# Reshaping a Minibinder for an MgtE Domain Protein

The target was the magnesium transporter MgtE intracellular domain-containing protein from Campylobacterales.

Target sequence: MLDELARDKENDEYIKSFIARHPNTTSRTLVYLLKYDKVEMMGAIAGHANTSPEILELMVRSSDKLYTLFKLAQNPNTPAEALDELSEESDSDEIKLAIAQNPSTSKSTLMNLFDEDDIISIEARKNYDYQQALGH

Starting binder sequence: SEEDEEDDEDETEEEREKREEAGKELKEMLDNGADWEDIIEFIKEKGTNKRTMRSLLMILVYNIPEYLEKKAQ

Co-folded model of the target and the binder:
Amino acid sequence: MLDELARDKENDEYIKSFIARHPNTTSRTLVYLLKYDKVEMMGAIAGHANTSPEILELMVRSSDKLYTLFKLAQNPNTPAEALDELSEESDSDEIKLAIAQNPSTSKSTLMNLFDEDDIISIEARKNYDYQQALGH
Amino acid sequence: SEEDEEDDEDETEEEREKREEAGKELKEMLDNGADWEDIIEFIKEKGTNKRTMRSLLMILVYNIPEYLEKKAQ
């Protein structure tokens, strides 16, 4: 009986959450799932390889949830312009570190992170040097 | 994105009217089956602050099923 009640509502949420995390879920299905506006769902979509760069940019510019913004900062498909904006707006060291480590972060944004203390500046310099070596 | 307007309680009436007009125009674009790229460009142009961007994103998301049906025809 309790399992049936949990399954009825949490299966619906579990099914949607499973779809949001499934590696083969399409970009358009991920956009549709945004309507459910749950923190765990938004984080799964923000971290998903198939979430398109244009949707990731819209999510950066619309979200006020630190968890979602952190997942967006980690996603290599997040556009450089969105990462630039996020690095300027965020007070979170975790988000700044994720941006410093993101292969899509622009060189200008990485240079602005050189002024950070600690591991953030170290990682930003490593990423900058790595991108220079690749000719980016 | 260069401009960052804070999403807070201090929205002016003029700002609210602009946000609502952008939402109506987006809804019309979706209803008319506008190209996906044009829809995204519109949202990026009009979403000059978090409140407006959030509003436009939600309009997009809630209309996706009907939009996809129109494009499949």

All structures and binding outcomes here were computed rather than measured.

## Step 1: Ile43Val/Arg54Ser/Tyr62Phe

In the starting binder, Ile43 rested on target Leu58, Arg54 grazed target Ser62, and Tyr62 lay against target Lys35. With the substitutions, predicted affinity decreased sharply, so the starting sequence remained the working design. Each new side chain kept its partner, leaving the loss unexplained by the contacts.

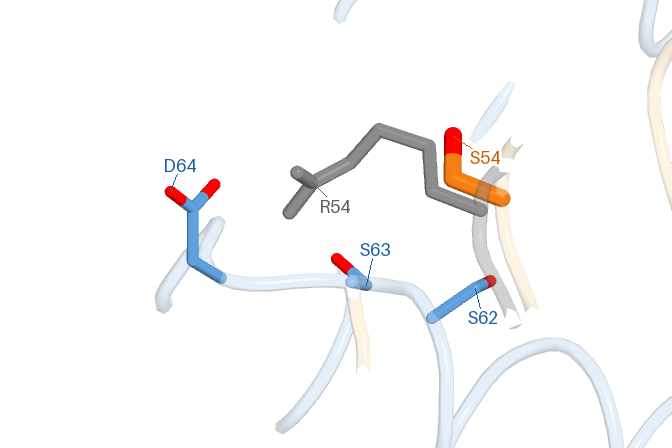
Arg54Ser, with the old side chain gray, the new one orange, and target Ser62, Ser63 and Asp64 blue. Only one of the repeated predictions is pictured each time, with dashes for its possible hydrogen bonds; some don't hold up in repeat predictions, and the text doesn't count them.

## Step 2: Ser1Lys/Asp4Tyr/Met58Asp

Binder Ser1 and Asp4 sat in a loop without lasting target contact, while Met58, on helix 3, brushed target Lys35. The variant was far inferior by the score and could not be placed reliably. Perhaps position 58 tolerated a charge poorly.

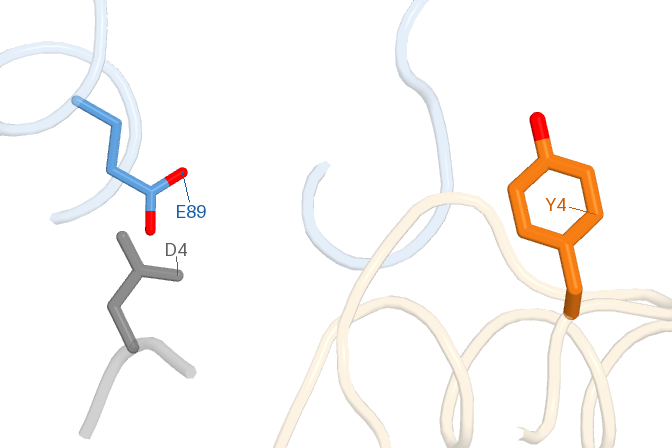
Asp4Tyr near target Glu89, overlaid on the earlier pose.

## Step 3: Ile40Leu/Leu57Phe

Ile40, on binder helix 2, touched target Glu54, and Leu57, on helix 3, met target Leu58. Predicted affinity decreased. The phenylalanine reached further, adding target Leu34, Met59 and Ser62, but binder Trp36 and Lys44 lost hydrogen bonds. The ring may have nudged helix 2 out of place.

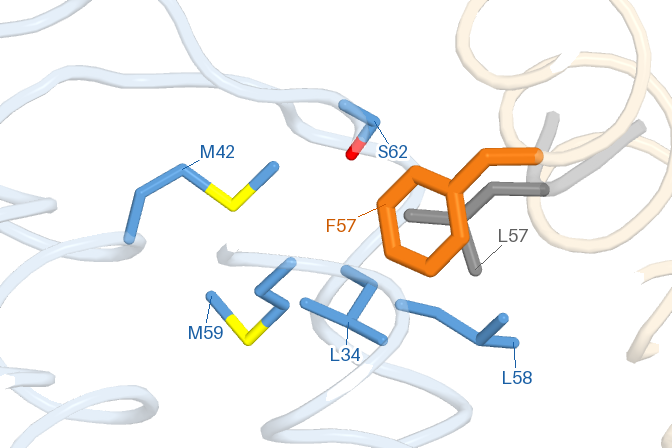
Leu57Phe among target Leu34, Leu58, Met59 and Ser62.

## Step 4: Arg54Lys/Ile59Thr/Tyr62Glu

All three sites lay on binder helix 3. Arg54 skimmed target Ser62, Ile59 had no regular partner, and Tyr62 leaned on target Lys35. Predicted affinity increased, and this became the working design.

Lys54 settled against target Ser62 and formed a salt bridge with target Asp37, while neither Thr59 nor Glu62 held a contact. The new charge pair was the likeliest reason, though it was never tested alone.

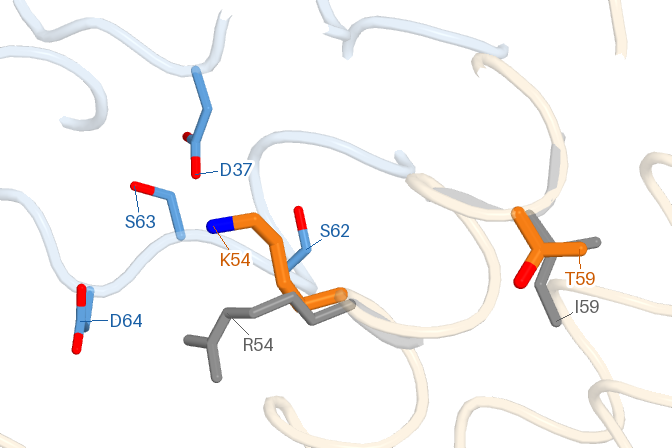
Arg54Lys and Ile59Thr, with target Asp37 and Ser62.

## Step 5: Asp4Thr/Lys44Asp/Pro65Ser

Binder Lys44 made a salt bridge with target Glu57 and a backbone hydrogen bond to target Arg61. Pro65 rested on target Tyr32, and Asp4 was unengaged. These substitutions were predicted to destabilize the complex severely. No dependable pose emerged, plausibly because aspartate turned the attraction to Glu57 into repulsion.

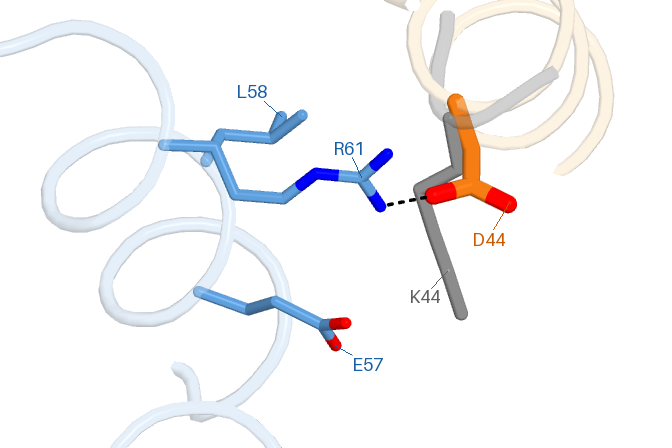
Lys44Asp beside target Glu57, Leu58 and Arg61.

## Step 6: Lys44Leu/Gly47Ser/Ile64Met

Here the binder's Lys44, partner of target Glu57, changed along with Gly47, whose backbone bonded to target Arg61, and Ile64, which touched target Val31. Predicted affinity decreased steeply, and the placement was uncertain. Leucine could not form the salt bridge, and serine may have strained the glycine's loop.

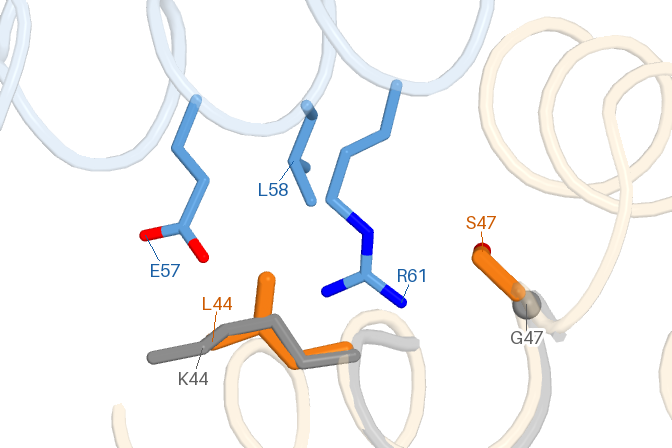
Lys44Leu and Gly47Ser on the earlier pose, near target Glu57 and Arg61.

## Step 7: Leu57Pro/Val61Phe

Binder Leu57 contacted target Leu58, and Val61 nestled among target Val31, Leu34 and Lys35. By the score, the result was far inferior, with no clear binding arrangement. Proline probably disrupted helix 3, and phenylalanine may have been too bulky for the valine's place.

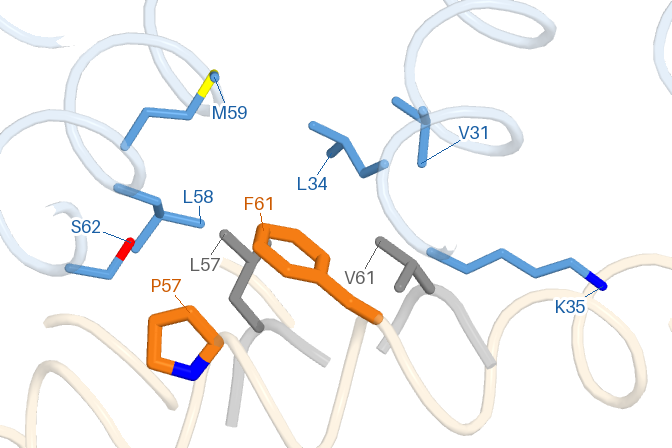
Leu57Pro and Val61Phe facing target Val31, Leu34, Lys35 and Leu58.

## Step 8: Trp36Tyr/Lys44Glu/Val61Glu

Binder Trp36 lay against target Arg28 and hydrogen-bonded to target Glu54. Lys44 paired with target Glu57, and Val61 covered target Val31, Leu34 and Lys35. A large decrease in predicted affinity followed, and the pose was unresolved. One new glutamate presumably faced a like charge, the other a largely nonpolar patch.

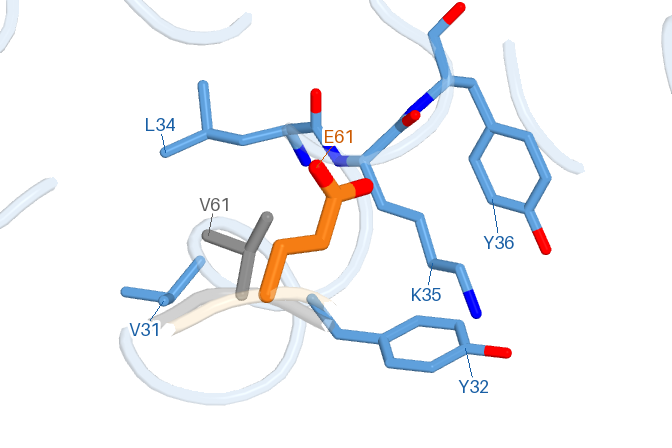
Val61Glu on the earlier pose, beside target Val31, Leu34 and Lys35.

## Step 9: Trp36Asp/Ile43Tyr/Lys50Tyr

On the binder, Trp36 spanned target Arg28 and Glu54, Ile43 touched target Leu58, and Lys50 bonded to the backbone of target Val60 and Ser63. The set was predicted to destabilize the complex greatly. Without a trustworthy pose the cause was unclear, though an aspartate near Glu54 was one suspect.

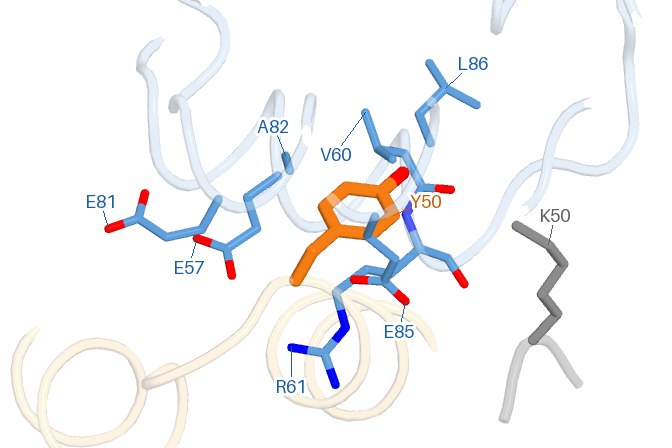
Lys50Tyr on the earlier pose, near target Val60, Arg61 and Glu85.

## Step 10: Gly47Arg/Met53Lys/Pro65Val

Binder Met53 lay across target Leu58, Arg61 and Ser62. Gly47 bonded to that same arginine, and Pro65 met target Tyr32. This variant proved far inferior by the score and found no convincing position. Lysine at 53 may have buried a positive charge beside the target's arginine.

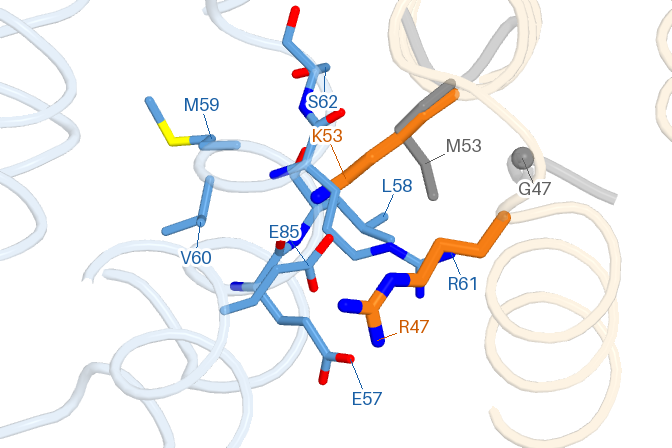
Met53Lys and Gly47Arg on the earlier pose, with target Leu58, Arg61 and Ser62.

## Step 11: Lys50Arg/Val61Ala

Binder Lys50 reached the backbone of target Val60 and Ser63, while Val61 sat on target Val31, Leu34 and Lys35. The pair was predicted to stabilize the complex, and both substitutions joined the working design.

Arg50 now lay along target Ser62 and Asp64, and Ala61 touched target Tyr32, Leu34 and Lys35. The backbone hydrogen bonds to target Arg61 disappeared, but binder Trp36, Leu57 and Met58 gained target Ile55, Met59 and Leu34, respectively. The smaller alanine may have let helix 3 settle closer, although its share could not be separated from the arginine's.

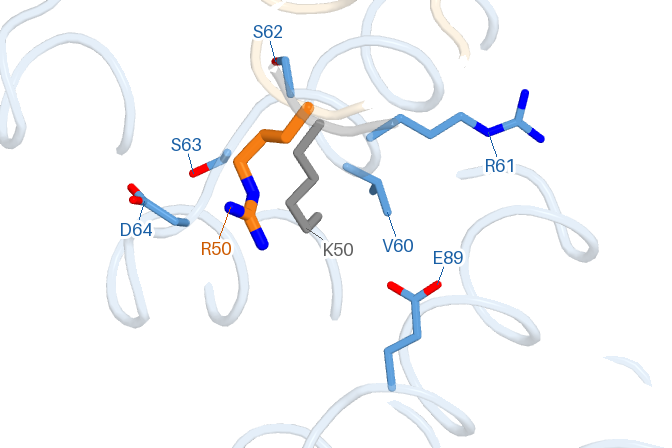
Lys50Arg beside target Val60, Ser62, Ser63 and Asp64.

## Step 12: Ile40Asn/Arg50Lys/Met58Glu

Binder Ile40 contacted target Glu54, Arg50 touched target Ser62 and Asp64, and Met58 covered target Leu34 and Lys35. Predicted affinity decreased markedly, with no reliable pose. Lysine at 50 had been tolerated earlier, so suspicion fell on the two nonpolar side chains turned polar.

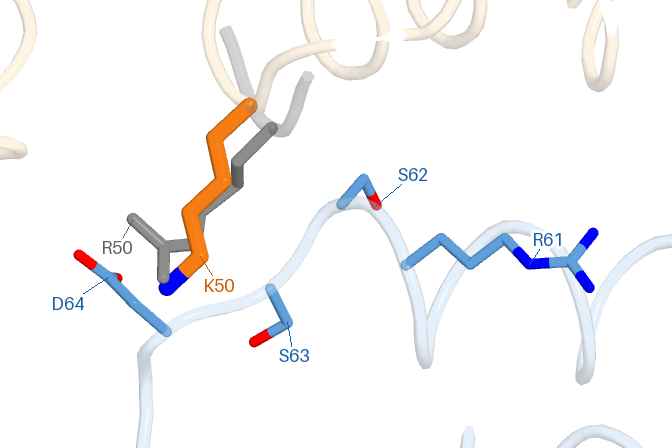
Arg50Lys near target Ser62 and Asp64.

## Step 13: Arg50Tyr/Lys54Glu

Binder Arg50 rested on target Ser62 and Asp64, and Lys54 held its salt bridge to target Asp37. Their replacement was predicted to destabilize the complex strongly. Tyr50 found target Arg61 and Ser62 and hydrogen-bonded to target Glu89, but Glu54 sat close to the negative Asp37. That repulsion probably outweighed any gain.

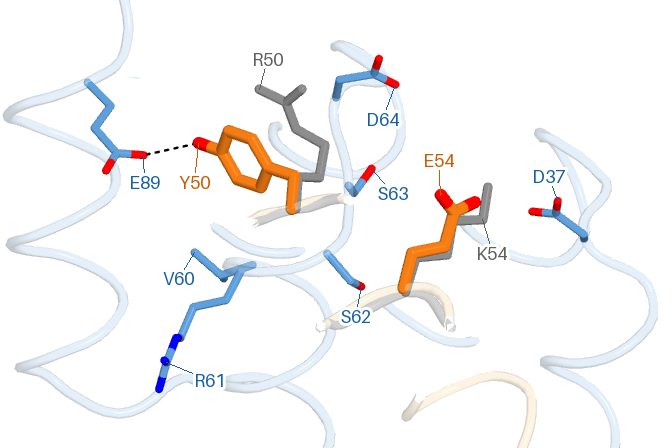
Arg50Tyr and Lys54Glu, with target Asp37, Ser62 and Glu89.

## Step 14: Asp35Glu/Glu62Lys/Pro65Asn

Binder Asp35 had no steady partner. By now Glu62 touched target Lys35, and Pro65 met target Arg7 and Tyr32. Predicted affinity was essentially unchanged, and the working design stayed as it was.

Asn65 hydrogen-bonded to target Arg28 while binder Trp36 and Ile64 lost their packing there, perhaps an even trade. Lys62 only grazed target Lys35, suggesting that charge mattered little at binder position 62.

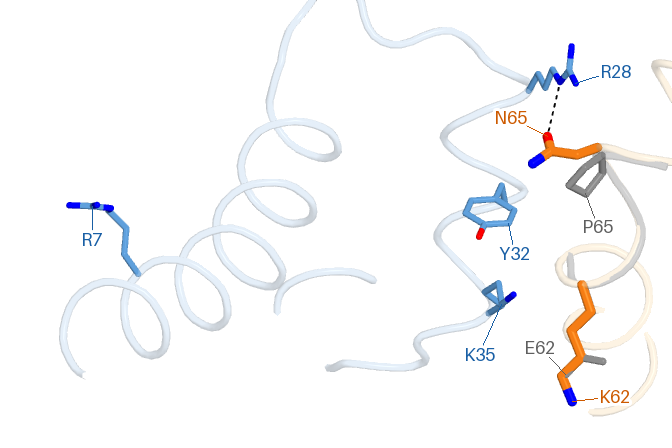
Pro65Asn and Glu62Lys, with target Arg7, Arg28, Tyr32 and Lys35.

## Step 15: Glu21Lys/Ile39Val

Neither Glu21, on binder helix 1, nor Ile39, on helix 2, consistently touched the target. The variant was about level by the score and was not carried forward. The new residues also stayed out of the interface, which likely explained the result.

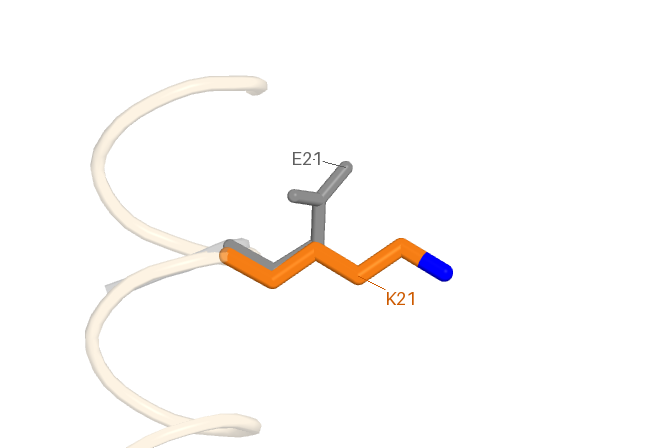
Glu21Lys, with no target residue near enough to draw.

## Step 16: Trp36Glu/Ala61Phe/Glu62Gln

Binder Trp36 engaged target Arg28, Glu54 and Ile55. Ala61 fitted against target Tyr32, Leu34 and Lys35, and Glu62 shared that lysine. Predicted affinity decreased substantially.

The binder adopted a different pose, with Glu36 at target Ser17 and Phe18, and Phe61 in a cluster including target Met41, Met42 and Ile45. Presumably the original arrangement could not absorb both the lost tryptophan and the added bulk.

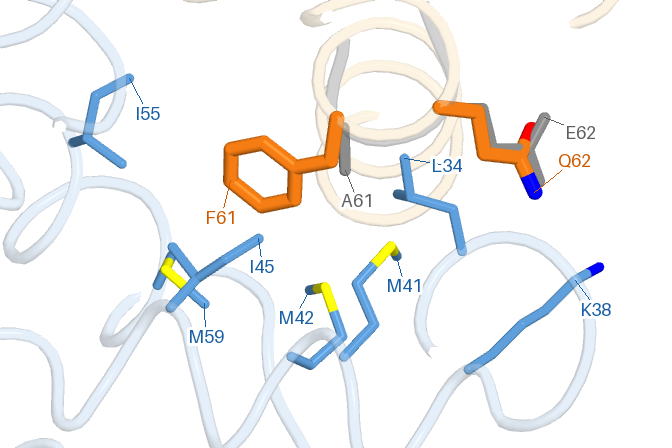
Ala61Phe and Glu62Gln near target Lys38, Met41 and Met42, with the old binder laid onto the new pose.

## Step 17: Ala61Leu/Pro65Gln

Binder Ala61 touched target Tyr32, Leu34 and Lys35, and Pro65 lay on target Arg7 and Tyr32. The design was far inferior by the score.

The pose shifted: Leu61 kept only target Leu34, Gln65 scarcely reached target Tyr32, and binder Asp7 approached the like-charged target Asp64. Since asparagine had been tolerated at 65, crowding at 61 seemed the likelier cause.

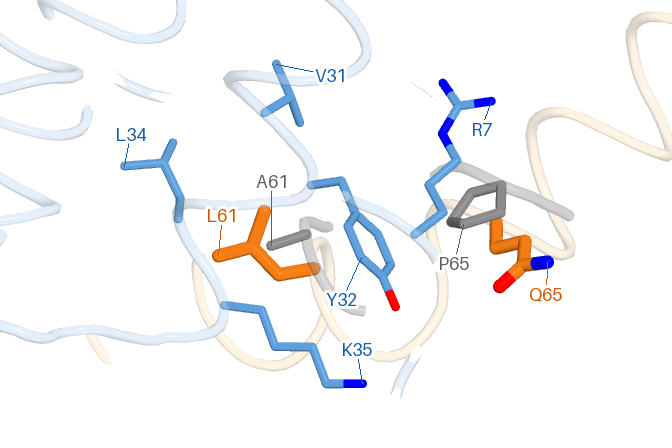
Ala61Leu and Pro65Gln facing target Arg7, Tyr32, Leu34 and Lys35.

## Step 18: Trp36Gln/Lys54Leu

Binder Trp36 covered target Arg28 and Ile55 and bonded to target Glu54, while Lys54 paired with target Asp37. Predicted affinity decreased. Gln36 made no lasting contact, and Leu54 touched target Ser62 but could form no salt bridge. Either loss could have contributed.

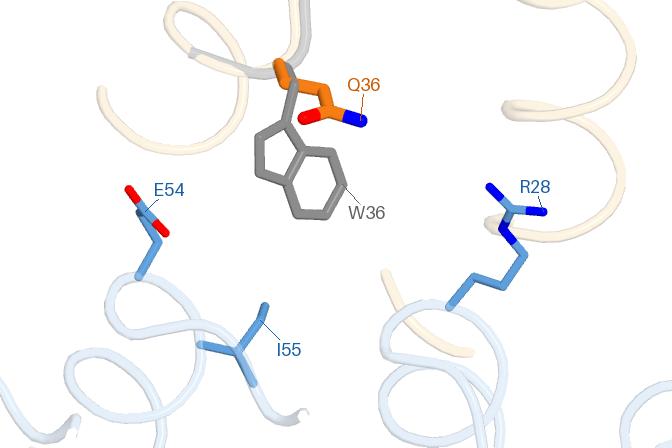
Trp36Gln near target Arg28, Glu54 and Ile55.

## The final design and the target's preferences

The best design carried Lys50Arg/Arg54Lys/Ile59Thr/Val61Ala/Tyr62Glu, from steps 4 and 11. It was far superior to the start by the score, and its interface was modelled with confidence.

Final binder sequence: SEEDEEDDEDETEEEREKREEAGKELKEMLDNGADWEDIIEFIKEKGTNRRTMKSLLMTLAENIPEYLEKKAQ

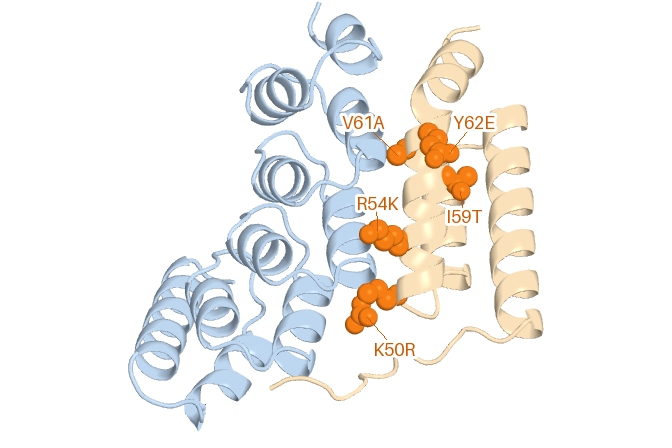
The final complex, with the target pale blue, the binder pale orange, and side chains that differ from the start as orange spheres.

So what did this target want? Substitutions always came in groups, so each preference is an inference. The predictions favored a nonpolar binder face, with Ile43, Met53, Leu57 and Met58 covering the patch around target Leu34, Leu58 and Met59, and binder Leu60 and Ile64 extending it to target Val31. At binder position 61 they favored a small side chain, alanine.

Around that face, they favored binder Trp36 for packing and hydrogen bonding, Ile40 against target Glu54, and Arg50 along target Ser62 and Asp64. Lysines at binder positions 44 and 54 suited target Glu57 and Asp37, while binder positions 62 and 65 allowed some variation.

The predictions disfavored binders with bulk or charge at 61, proline or phenylalanine at 57, charge at 53, acids at 44, 54 or 58, or no tryptophan at 36.